# Side-chain swaps in an antibody Fv against a ribosomal subunit interface protein

The binder covered a strand surface and an adjoining helix of the ribosomal subunit interface protein from Candidatus Woesebacteria. Its heavy chain faced histidines, a phenylalanine and several glutamates, while its light chain faced a patch rich in lysine and arginine.

Target: MKIDIKTKDLEITEYIQKLVQKKLVSKIDRVTKNLTDDEKKATLRLKKRSRWGFRVNLSMWLPGKHHIFSEEIHKDLQSALVNLREEVISQIKEYKEKHNK

Starting Fv: VH: EVQLQESGPSLVKPSQTLSLTCSVTGDSYIGGFWSWIRKFPGNKLEYMGYIALRGTTYYHPSLKSRISITRDTSKNQYYLQLNSVTTEDTATYYCASGSMDVWGAGTTVTVSS VL: DIVLTQSPATLSVTPGDSVSLSCRASQSIGDELHWYQQKSHESPRLLIKYATELESGIPSRFSGSGSGTDFTLSINSVETEDFGMYFCQQLYLHPLTFGGGTKLEIK

Predicted structure:
Amino acid sequence: MKIDIKTKDLEITEYIQKLVQKKLVSKIDRVTKNLTDDEKKATLRLKKRSRWGFRVNLSMWLPGKHHIFSEEIHKDLQSALVNLREEVISQIKEYKEKHNK
Amino acid sequence: EVQLQESGPSLVKPSQTLSLTCSVTGDSYIGGFWSWIRKFPGNKLEYMGYIALRGTTYYHPSLKSRISITRDTSKNQYYLQLNSVTTEDTATYYCASGSMDVWGAGTTVTVSS
Amino acid sequence: DIVLTQSPATLSVTPGDSVSLSCRASQSIGDELHWYQQKSHESPRLLIKYATELESGIPSRFSGSGSGTDFTLSINSVETEDFGMYFCQQLYLHPLTFGGGTKLEIK
Repeated sequence: MKIDIKTKDLEITEYIQKLVQKKLVSKIDRVTKNLTDDEKKATLRLKKRSRWGFRVNLSMWLPGKHHIFSEEIHKDLQSALVNLREEVISQIKEYKEKHNK
Repeated sequence: EVQLQESGPSLVKPSQTLSLTCSVTGDSYIGGFWSWIRKFPGNKLEYMGYIALRGTTYYHPSLKSRISITRDTSKNQYYLQLNSVTTEDTATYYCASGSMDVWGAGTTVTVSS
Repeated sequence: DIVLTQSPATLSVTPGDSVSLSCRASQSIGDELHWYQQKSHESPRLLIKYATELESGIPSRFSGSGSGTDFTLSINSVETEDFGMYFCQQLYLHPLTFGGGTKLEIK
């Protein structure tokens, strides 16, 4: 997939890029194997919250102008990404069922 | 393209429960992440909360004791319940997509005896 | 809560004028601000995402600028269809909040 990672109060390090790839991108790609990278474009926003934890959200477009959006807040970044992944995969499965007649 | 439409009563008595339905249709519909927003007289907007496909919710802290957002995936419908309403809950209520690029037409609810 | 203060409350202009609407946040929100238009008897319409990103289908006479605490929506050569209410919204912290609005009206 094509993913644009934007951050606030958090540097994009090699660790963060690997974490996003492992916990989010790889799993989304596995459930969207039949789509090209141009057919699954996403923006991922990662923010470290000033008091506590992280906020992450994903905006993703699928064929037919279908839009997927999800947001998660958690004390640690890995857990926020895993929770985000589960919601996004649930929405992808709903998309597939409505378009797999 | 996705279309959202709010429905429910236009008049509710104080102390009763306000119940609204958001119906989602369109050829680009994806079950997903949906928000409720209201606009008070005087053009003040308040973000009320959301529901995700897997059931996770967020509620505005001032509403948390009396708000409920639920869904029925078989009907493509999303529901707002607001308990113990007062005249201060008089507003136009909107549902919107999670990214807030698509809004319903809005439904005006008056709380009056 | 993050308070968004919009100014002016009302702006009276003639079609063809260029205008700027201000939104000021009570604390830094980076670029996490959206702009909406709402005409009479219509739902809000997203114009600008994340301070500067023009939403698909919005005329290029609309533009957004700013970051941190000070944000501006600019309309180059106002058209008659542009009159109505304009709201900013911050997405930095829950609860998400909106500004009080600016009314753009014909002079």

Nothing was tested at the bench; all structures and binding effects were model predictions. H: and L: mark the binder's heavy and light chains, unprefixed residues belong to the target, and numbering is sequential along each chain. Each design was built on and compared with the reference, the best design so far.

## H:Tyr50Phe/H:Ser99Lys/L:Tyr50Thr

Engineered into the starting Fv, these swaps were predicted to loosen binding greatly, leaving no reliable pose. H:Ser99 in CDR-H3 had hydrogen-bonded to His67 and packed against Phe69, L:Tyr50 had rested on Arg45, and H:Tyr50 had grazed Glu71. Lysine may have been too long for the serine's site, although no swap was isolated.

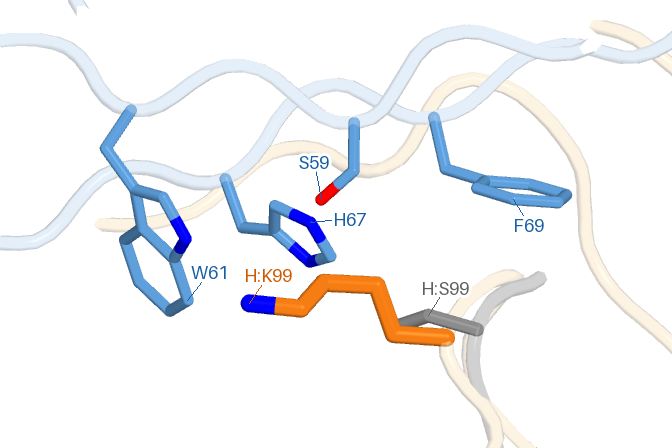
H:Ser99Lys overlaid on the earlier pose near His67 and Phe69, with the old side chain gray, the new one orange and target residues blue. These views use one predicted model apiece and draw its polar contacts as dashes; the text follows the consensus of the predictions, so the two can differ.

## H:Ser28Gly/H:Arg54Tyr/L:Tyr50Lys

Model output for this combination showed severely impaired binding, without a dependable pose. H:Arg54 in CDR-H2 had formed salt bridges with Glu72 and Glu87, which tyrosine cannot make. H:Ser28 had contacted His66, and lysine at L:50 probably brought positive charge near Arg45.

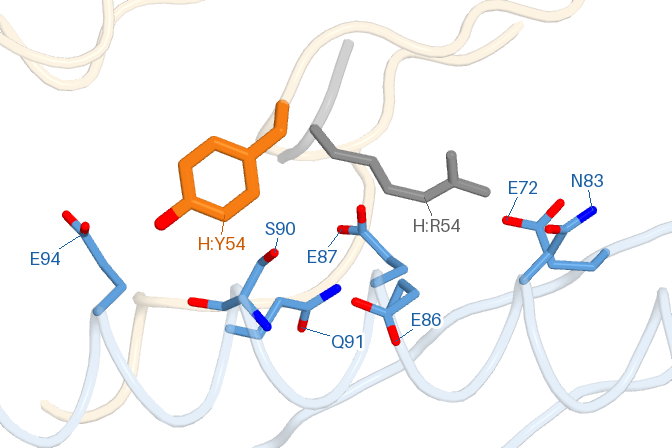
H:Arg54Tyr overlaid on the earlier pose near Glu72, Glu86 and Glu87.

## H:Ala52Tyr

When H:Ala52Tyr was introduced, the modelled complex was tighter, and this design became the reference. The CDR-H2 alanine had packed only against Glu87. Tyrosine also lay against Glu72 and hydrogen-bonded to it and to the Glu71 backbone, suggesting that its reach and neutral hydroxyl suited this acidic patch. The pose shifted, bringing L:Asp31 and L:Glu32 against Lys47 while L:Tyr50 left Arg45.

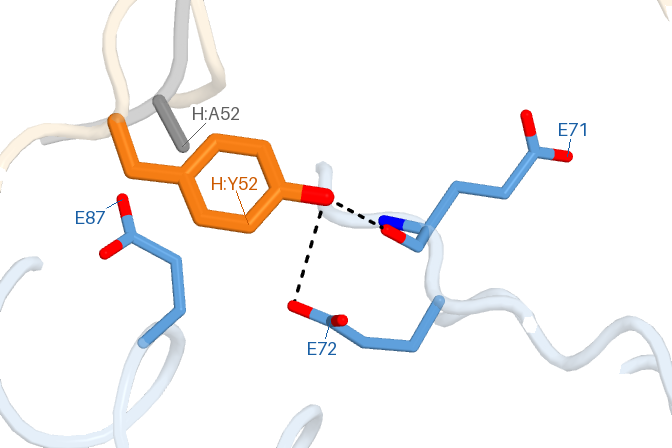
H:Ala52Tyr beside Glu71, Glu72 and Glu87.

## H:Gly31Asn/H:Phe33Val/H:Arg54Asn

These swaps were predicted to loosen binding sharply, and no credible pose emerged. H:Gly31 in CDR-H1 had made backbone hydrogen bonds with His67 and Phe69, and H:Phe33 had packed against Phe69. Losing that aromatic contact, the H:Arg54 salt bridges, or both could account for the result.

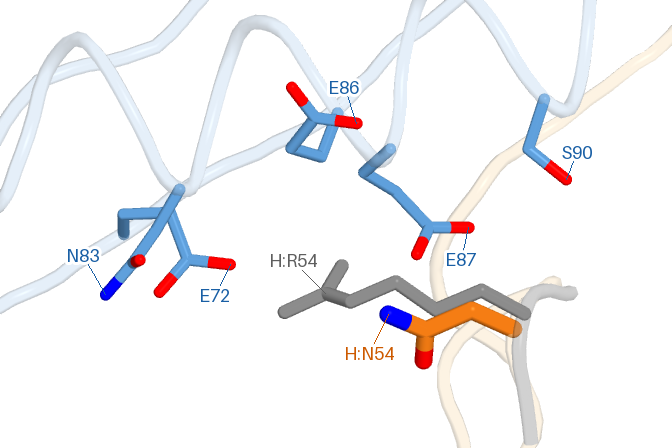
H:Arg54Asn near Glu72, Glu86 and Glu87.

## H:Ile30Leu/H:Gly32Pro/H:Ser99Asp

The model indicated heavily impaired binding for this design and could not place it confidently. H:Ile30 had brushed His67, H:Ser99 had packed against Phe69, and the H:Gly32 backbone had hydrogen-bonded to Gln91. Proline lacks an amide hydrogen and restricts the backbone, so it may have distorted CDR-H1.

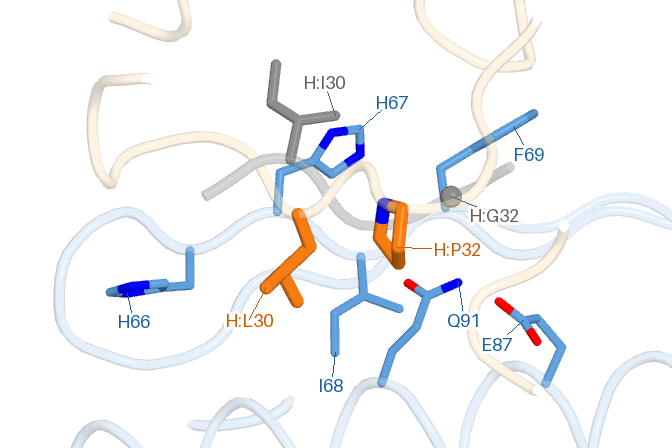
H:Gly32Pro and H:Ile30Leu overlaid on the earlier pose near His67, Phe69 and Gln91.

## L:Gly30Ser

With L:Gly30Ser, the predicted complex was weaker. This CDR-L1 position merely exchanged a glancing contact with Ser50 for one with Lys8, which did not explain the outcome. Elsewhere, L:Tyr50 gained a hydrogen bond to Asn57, while the H:Gly31–His67 and H:Gly32–Gln91 hydrogen bonds were lost.

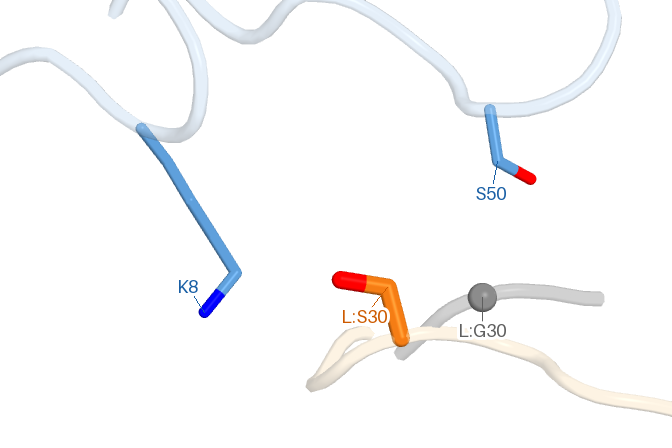
L:Gly30Ser near Lys8 and Ser50.

## H:Ile30Phe/H:Phe33Tyr/L:Asp31Asn

Engineered into the reference, these swaps loosened predicted binding. H:Phe30 gained packing against His66 and Lys98, and H:Tyr33 kept the Phe69 contact. However, L:Asp31 had formed salt bridges with Lys8 and Lys47, whereas asparagine only hydrogen-bonded to Lys47. The lost charge plausibly outweighed the added packing.

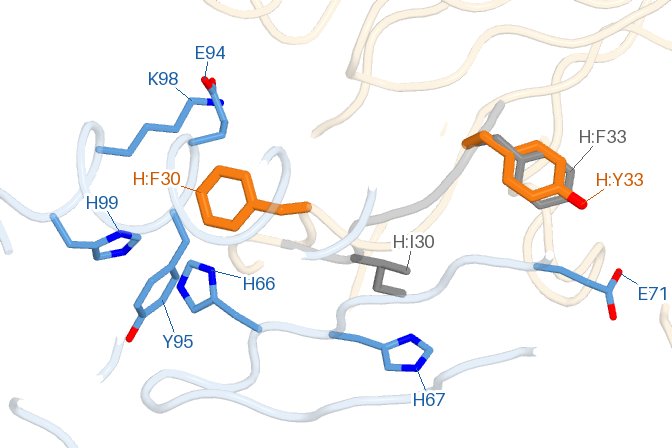
H:Ile30Phe and H:Phe33Tyr near His66, Glu71 and Lys98, with the old binder overlaid on the new pose.

## L:Glu32Val/L:Tyr50Ile

Model output for this pair showed greatly impaired binding and no trustworthy pose. L:Glu32 had formed salt bridges with Lys47, Arg49 and Arg55, while L:Tyr50 in CDR-L2 had packed against Arg55 and hydrogen-bonded to Glu71. Aliphatic side chains offer neither charge nor hydrogen bonds, and probably suited this charged surface poorly.

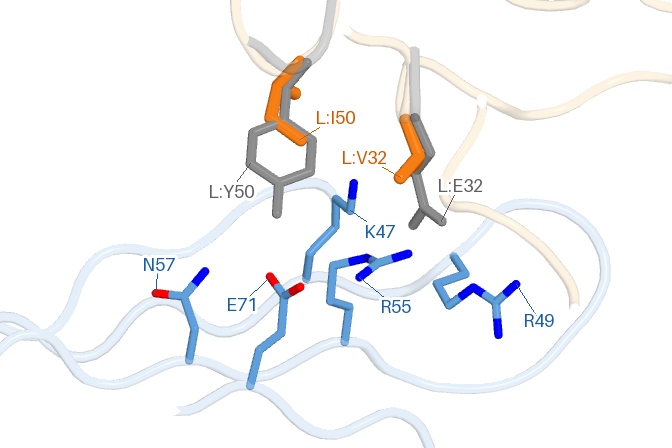
L:Glu32Val and L:Tyr50Ile overlaid on the earlier pose near Lys47, Arg49, Arg55 and Glu71.

## H:Tyr52Glu

When H:Tyr52Glu was introduced, the computed complex was weaker. Glutamate still packed against Glu87 but lost the tyrosine's hydrogen bonds and placed negative charge beside Glu72 and Glu87. Repulsion probably compounded the loss of the ring.

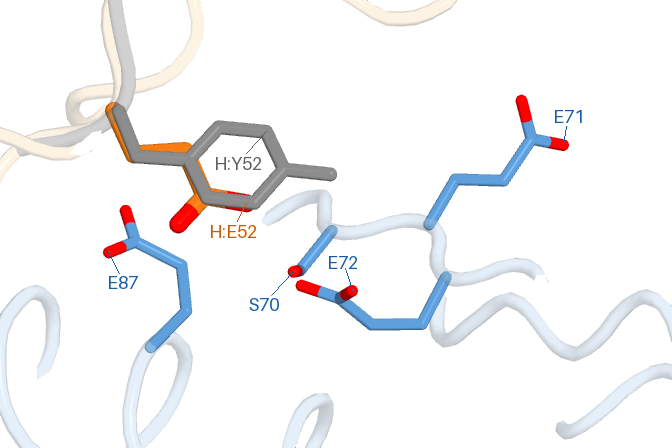
H:Tyr52Glu beside Glu71, Glu72 and Glu87.

## H:Gly31Arg

H:Gly31Arg was predicted to preserve binding at about the same level and was not carried forward. The glycine's backbone bonds to His67 and Phe69 gave way to packing and a hydrogen bond with His67, and H:Ile30 gained contact with Glu94. The position evidently had room for a side chain, with gains and losses apparently balancing.

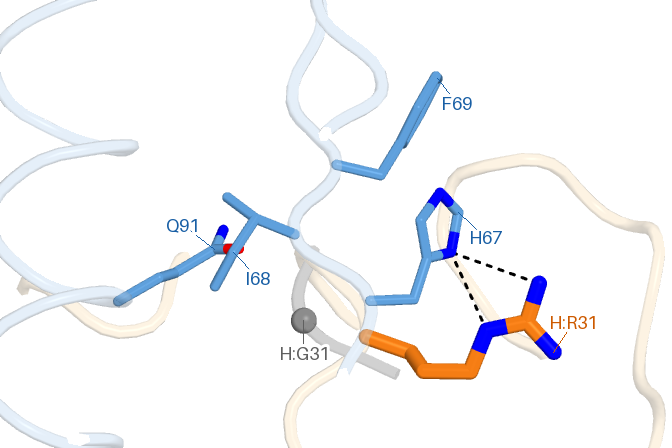
H:Gly31Arg near His67, Phe69 and Gln91.

## H:Tyr29Ser/H:Gly32Asn/H:Phe33Ser

The model reported severely impaired binding for these CDR-H1 swaps, with no reliable pose. H:Tyr29 had packed against His66 and hydrogen-bonded to Glu94 and the His67 backbone. Serines here and at H:33 removed the rings facing His66 and Phe69, while asparagine may have disturbed the H:32 backbone bond to Gln91.

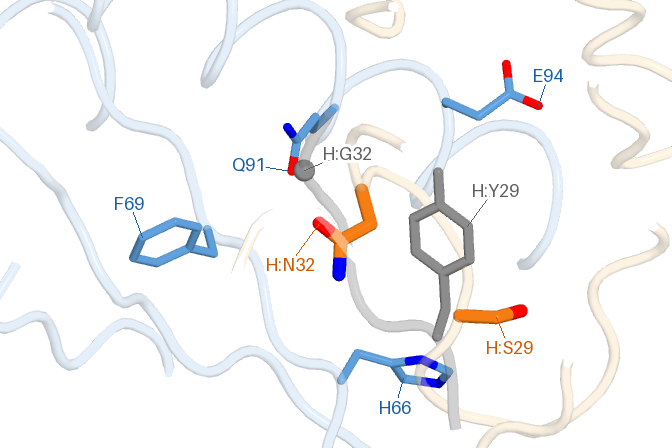
H:Tyr29Ser and H:Gly32Asn near His66, Gln91 and Glu94.

## H:Ile30Trp/H:Leu53Phe/L:Tyr92Ser

With these swaps, the predicted complex was tighter, and the design became the reference. H:Trp30 packed against Trp61 and His67, where isoleucine had only skimmed His67. H:Phe53 retained the leucine's contacts with Glu87, Ser90, Gln91 and Glu94. L:Ser92 in CDR-L3 kept a backbone bond to Arg49 but gave up packing there and a bond to Ser50. H:Asp27 and H:Tyr29 gained bonds to Lys65, while L:Glu32 lost Lys47. The added aromatic packing was a plausible but unisolated cause.

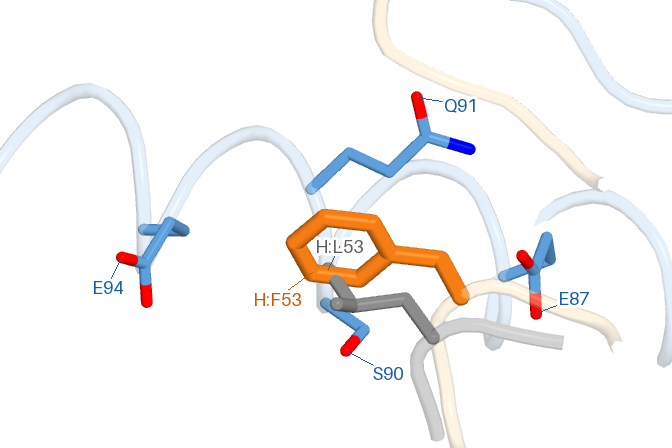
H:Leu53Phe beside Glu87, Ser90, Gln91 and Glu94.

## H:Ser28Arg/H:Tyr29Phe/H:Gly32Leu

Engineered into the reference, this set loosened modelled binding. H:Arg28 added packing against Trp61, and H:Leu32 exchanged the Gln91 hydrogen bond for packing against Phe69. H:Phe29 lost the tyrosine's His66 packing and backbone bonds to Lys65 and His67, and H:Gly31 also lost its His67 bond. The new packing apparently did not compensate for weaker backbone pairing.

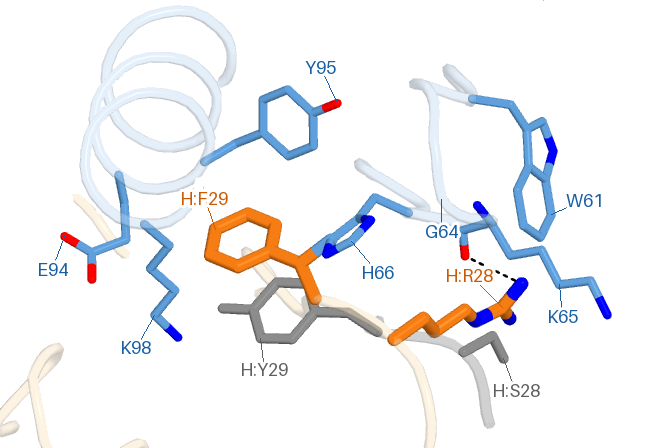
H:Tyr29Phe and H:Ser28Arg near Trp61, Lys65 and His66.

## H:Gly31Ala/L:Leu91Ala

Model output for this pair showed improved binding, making it the reference. H:Ala31 kept the backbone bond to His67 and added packing against Gln91. L:Ala91 lost the leucine's packing against Arg55 but retained its backbone bond. Elsewhere, H:Tyr29 reached Lys98 and L:Glu53 paired with Lys8, while the H:Asp27–Lys65 salt bridge disappeared. A better-filled gap at H:31 or less crowding at L:91 could have contributed.

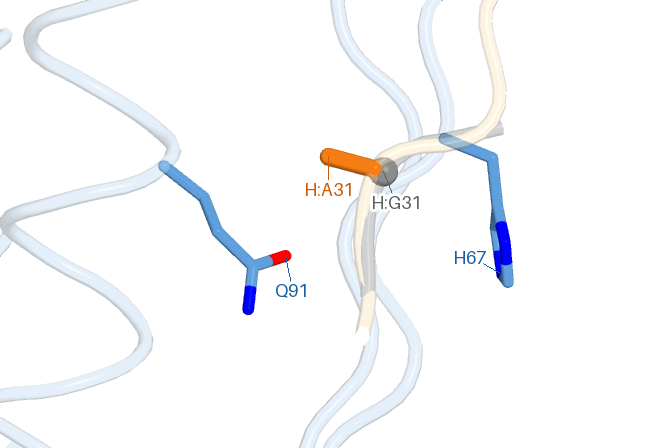
H:Gly31Ala beside His67 and Gln91.

## H:Tyr29Ala/L:Ile29Leu

When these swaps were introduced, the predicted complex was far weaker. H:Tyr29 had lain against His66 and Lys98 and paired with the Lys65 and His67 backbone; alanine made no persistent contact, and H:Trp30 lost Trp61. L:Leu29 grazed Ser50 just as isoleucine had, so the missing tyrosine was the likelier cause.

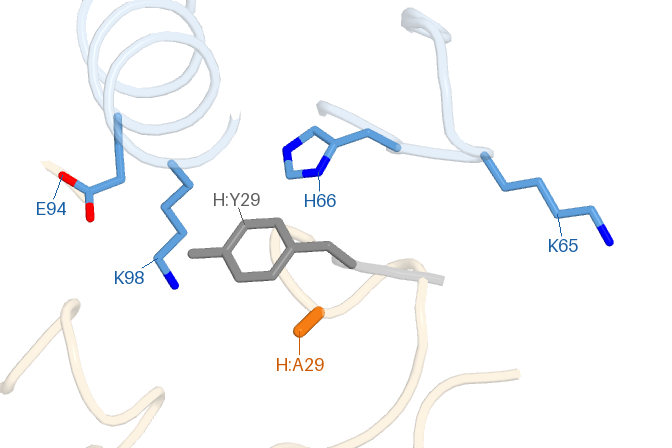
H:Tyr29Ala near Lys65, His66 and Lys98.

## H:Tyr29Pro/H:Trp30Phe

This pair was predicted to loosen binding greatly. H:Pro29 kept only the His66 packing, and H:Phe30 lost Trp61 and scarcely reached His67. H:Ala31 also lost its backbone bond to His67. New bonds from H:Ser28 to His67 and H:Gly32 to Phe69 suggested that the loop had rearranged less favorably.

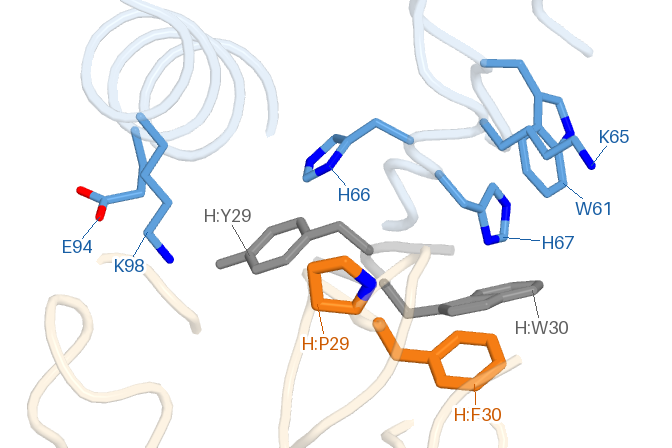
H:Trp30Phe and H:Tyr29Pro near Trp61, Lys65, His66 and His67.

## What the predictions favored

The best design carried H:Ile30Trp/H:Gly31Ala/H:Ala52Tyr/H:Leu53Phe/L:Leu91Ala/L:Tyr92Ser. It had a confidently modelled interface and was predicted to bind far better than the starting Fv.

Final Fv: VH: EVQLQESGPSLVKPSQTLSLTCSVTGDSYWAGFWSWIRKFPGNKLEYMGYIYFRGTTYYHPSLKSRISITRDTSKNQYYLQLNSVTTEDTATYYCASGSMDVWGAGTTVTVSS VL: DIVLTQSPATLSVTPGDSVSLSCRASQSIGDELHWYQQKSHESPRLLIKYATELESGIPSRFSGSGSGTDFTLSINSVETEDFGMYFCQQASLHPLTFGGGTKLEIK

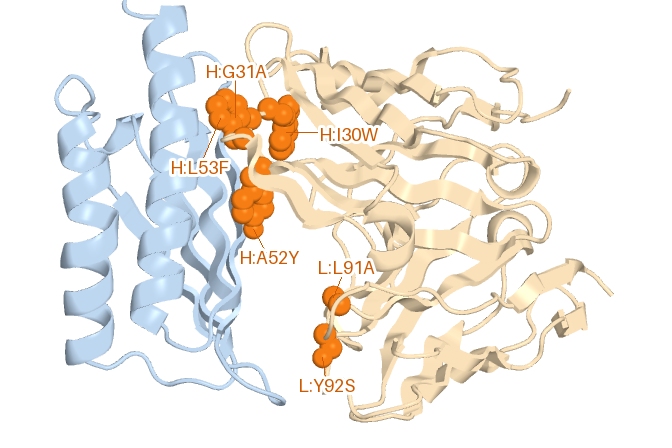
The final complex, with the target pale blue, the binder pale orange and side chains that differ from the start as orange spheres.

The predictions favored a CDR-H1 that paired its backbone with Lys65 and His67 and presented aromatic side chains: H:Tyr29 against His66 and Lys98, H:Trp30 against Trp61, and H:Phe33 against Phe69. Alanine suited H:31. Every design replacing H:Tyr29 or H:Gly32 fared worse, though always with other swaps present.

At the acidic patch around Glu72 and Glu87, the model favored a neutral, hydrogen-bonding tyrosine at H:52, the only gain isolated to one swap. Beside it, H:Phe53 packed on the helix and H:Arg54 supplied positive charge. At the basic patch of Lys8, Lys47, Arg49 and Arg55, the favored design kept L:Asp31, L:Glu32, L:Glu53 and L:Tyr50, while small residues sufficed for the backbone bonds at L:91 and L:92.

The predictions argued against glutamate at H:52 and serine at L:30 and, less directly, against proline in CDR-H1, charge at H:99, loss of the interface aromatics, and neutralizing H:Arg54, L:Asp31 or L:Glu32.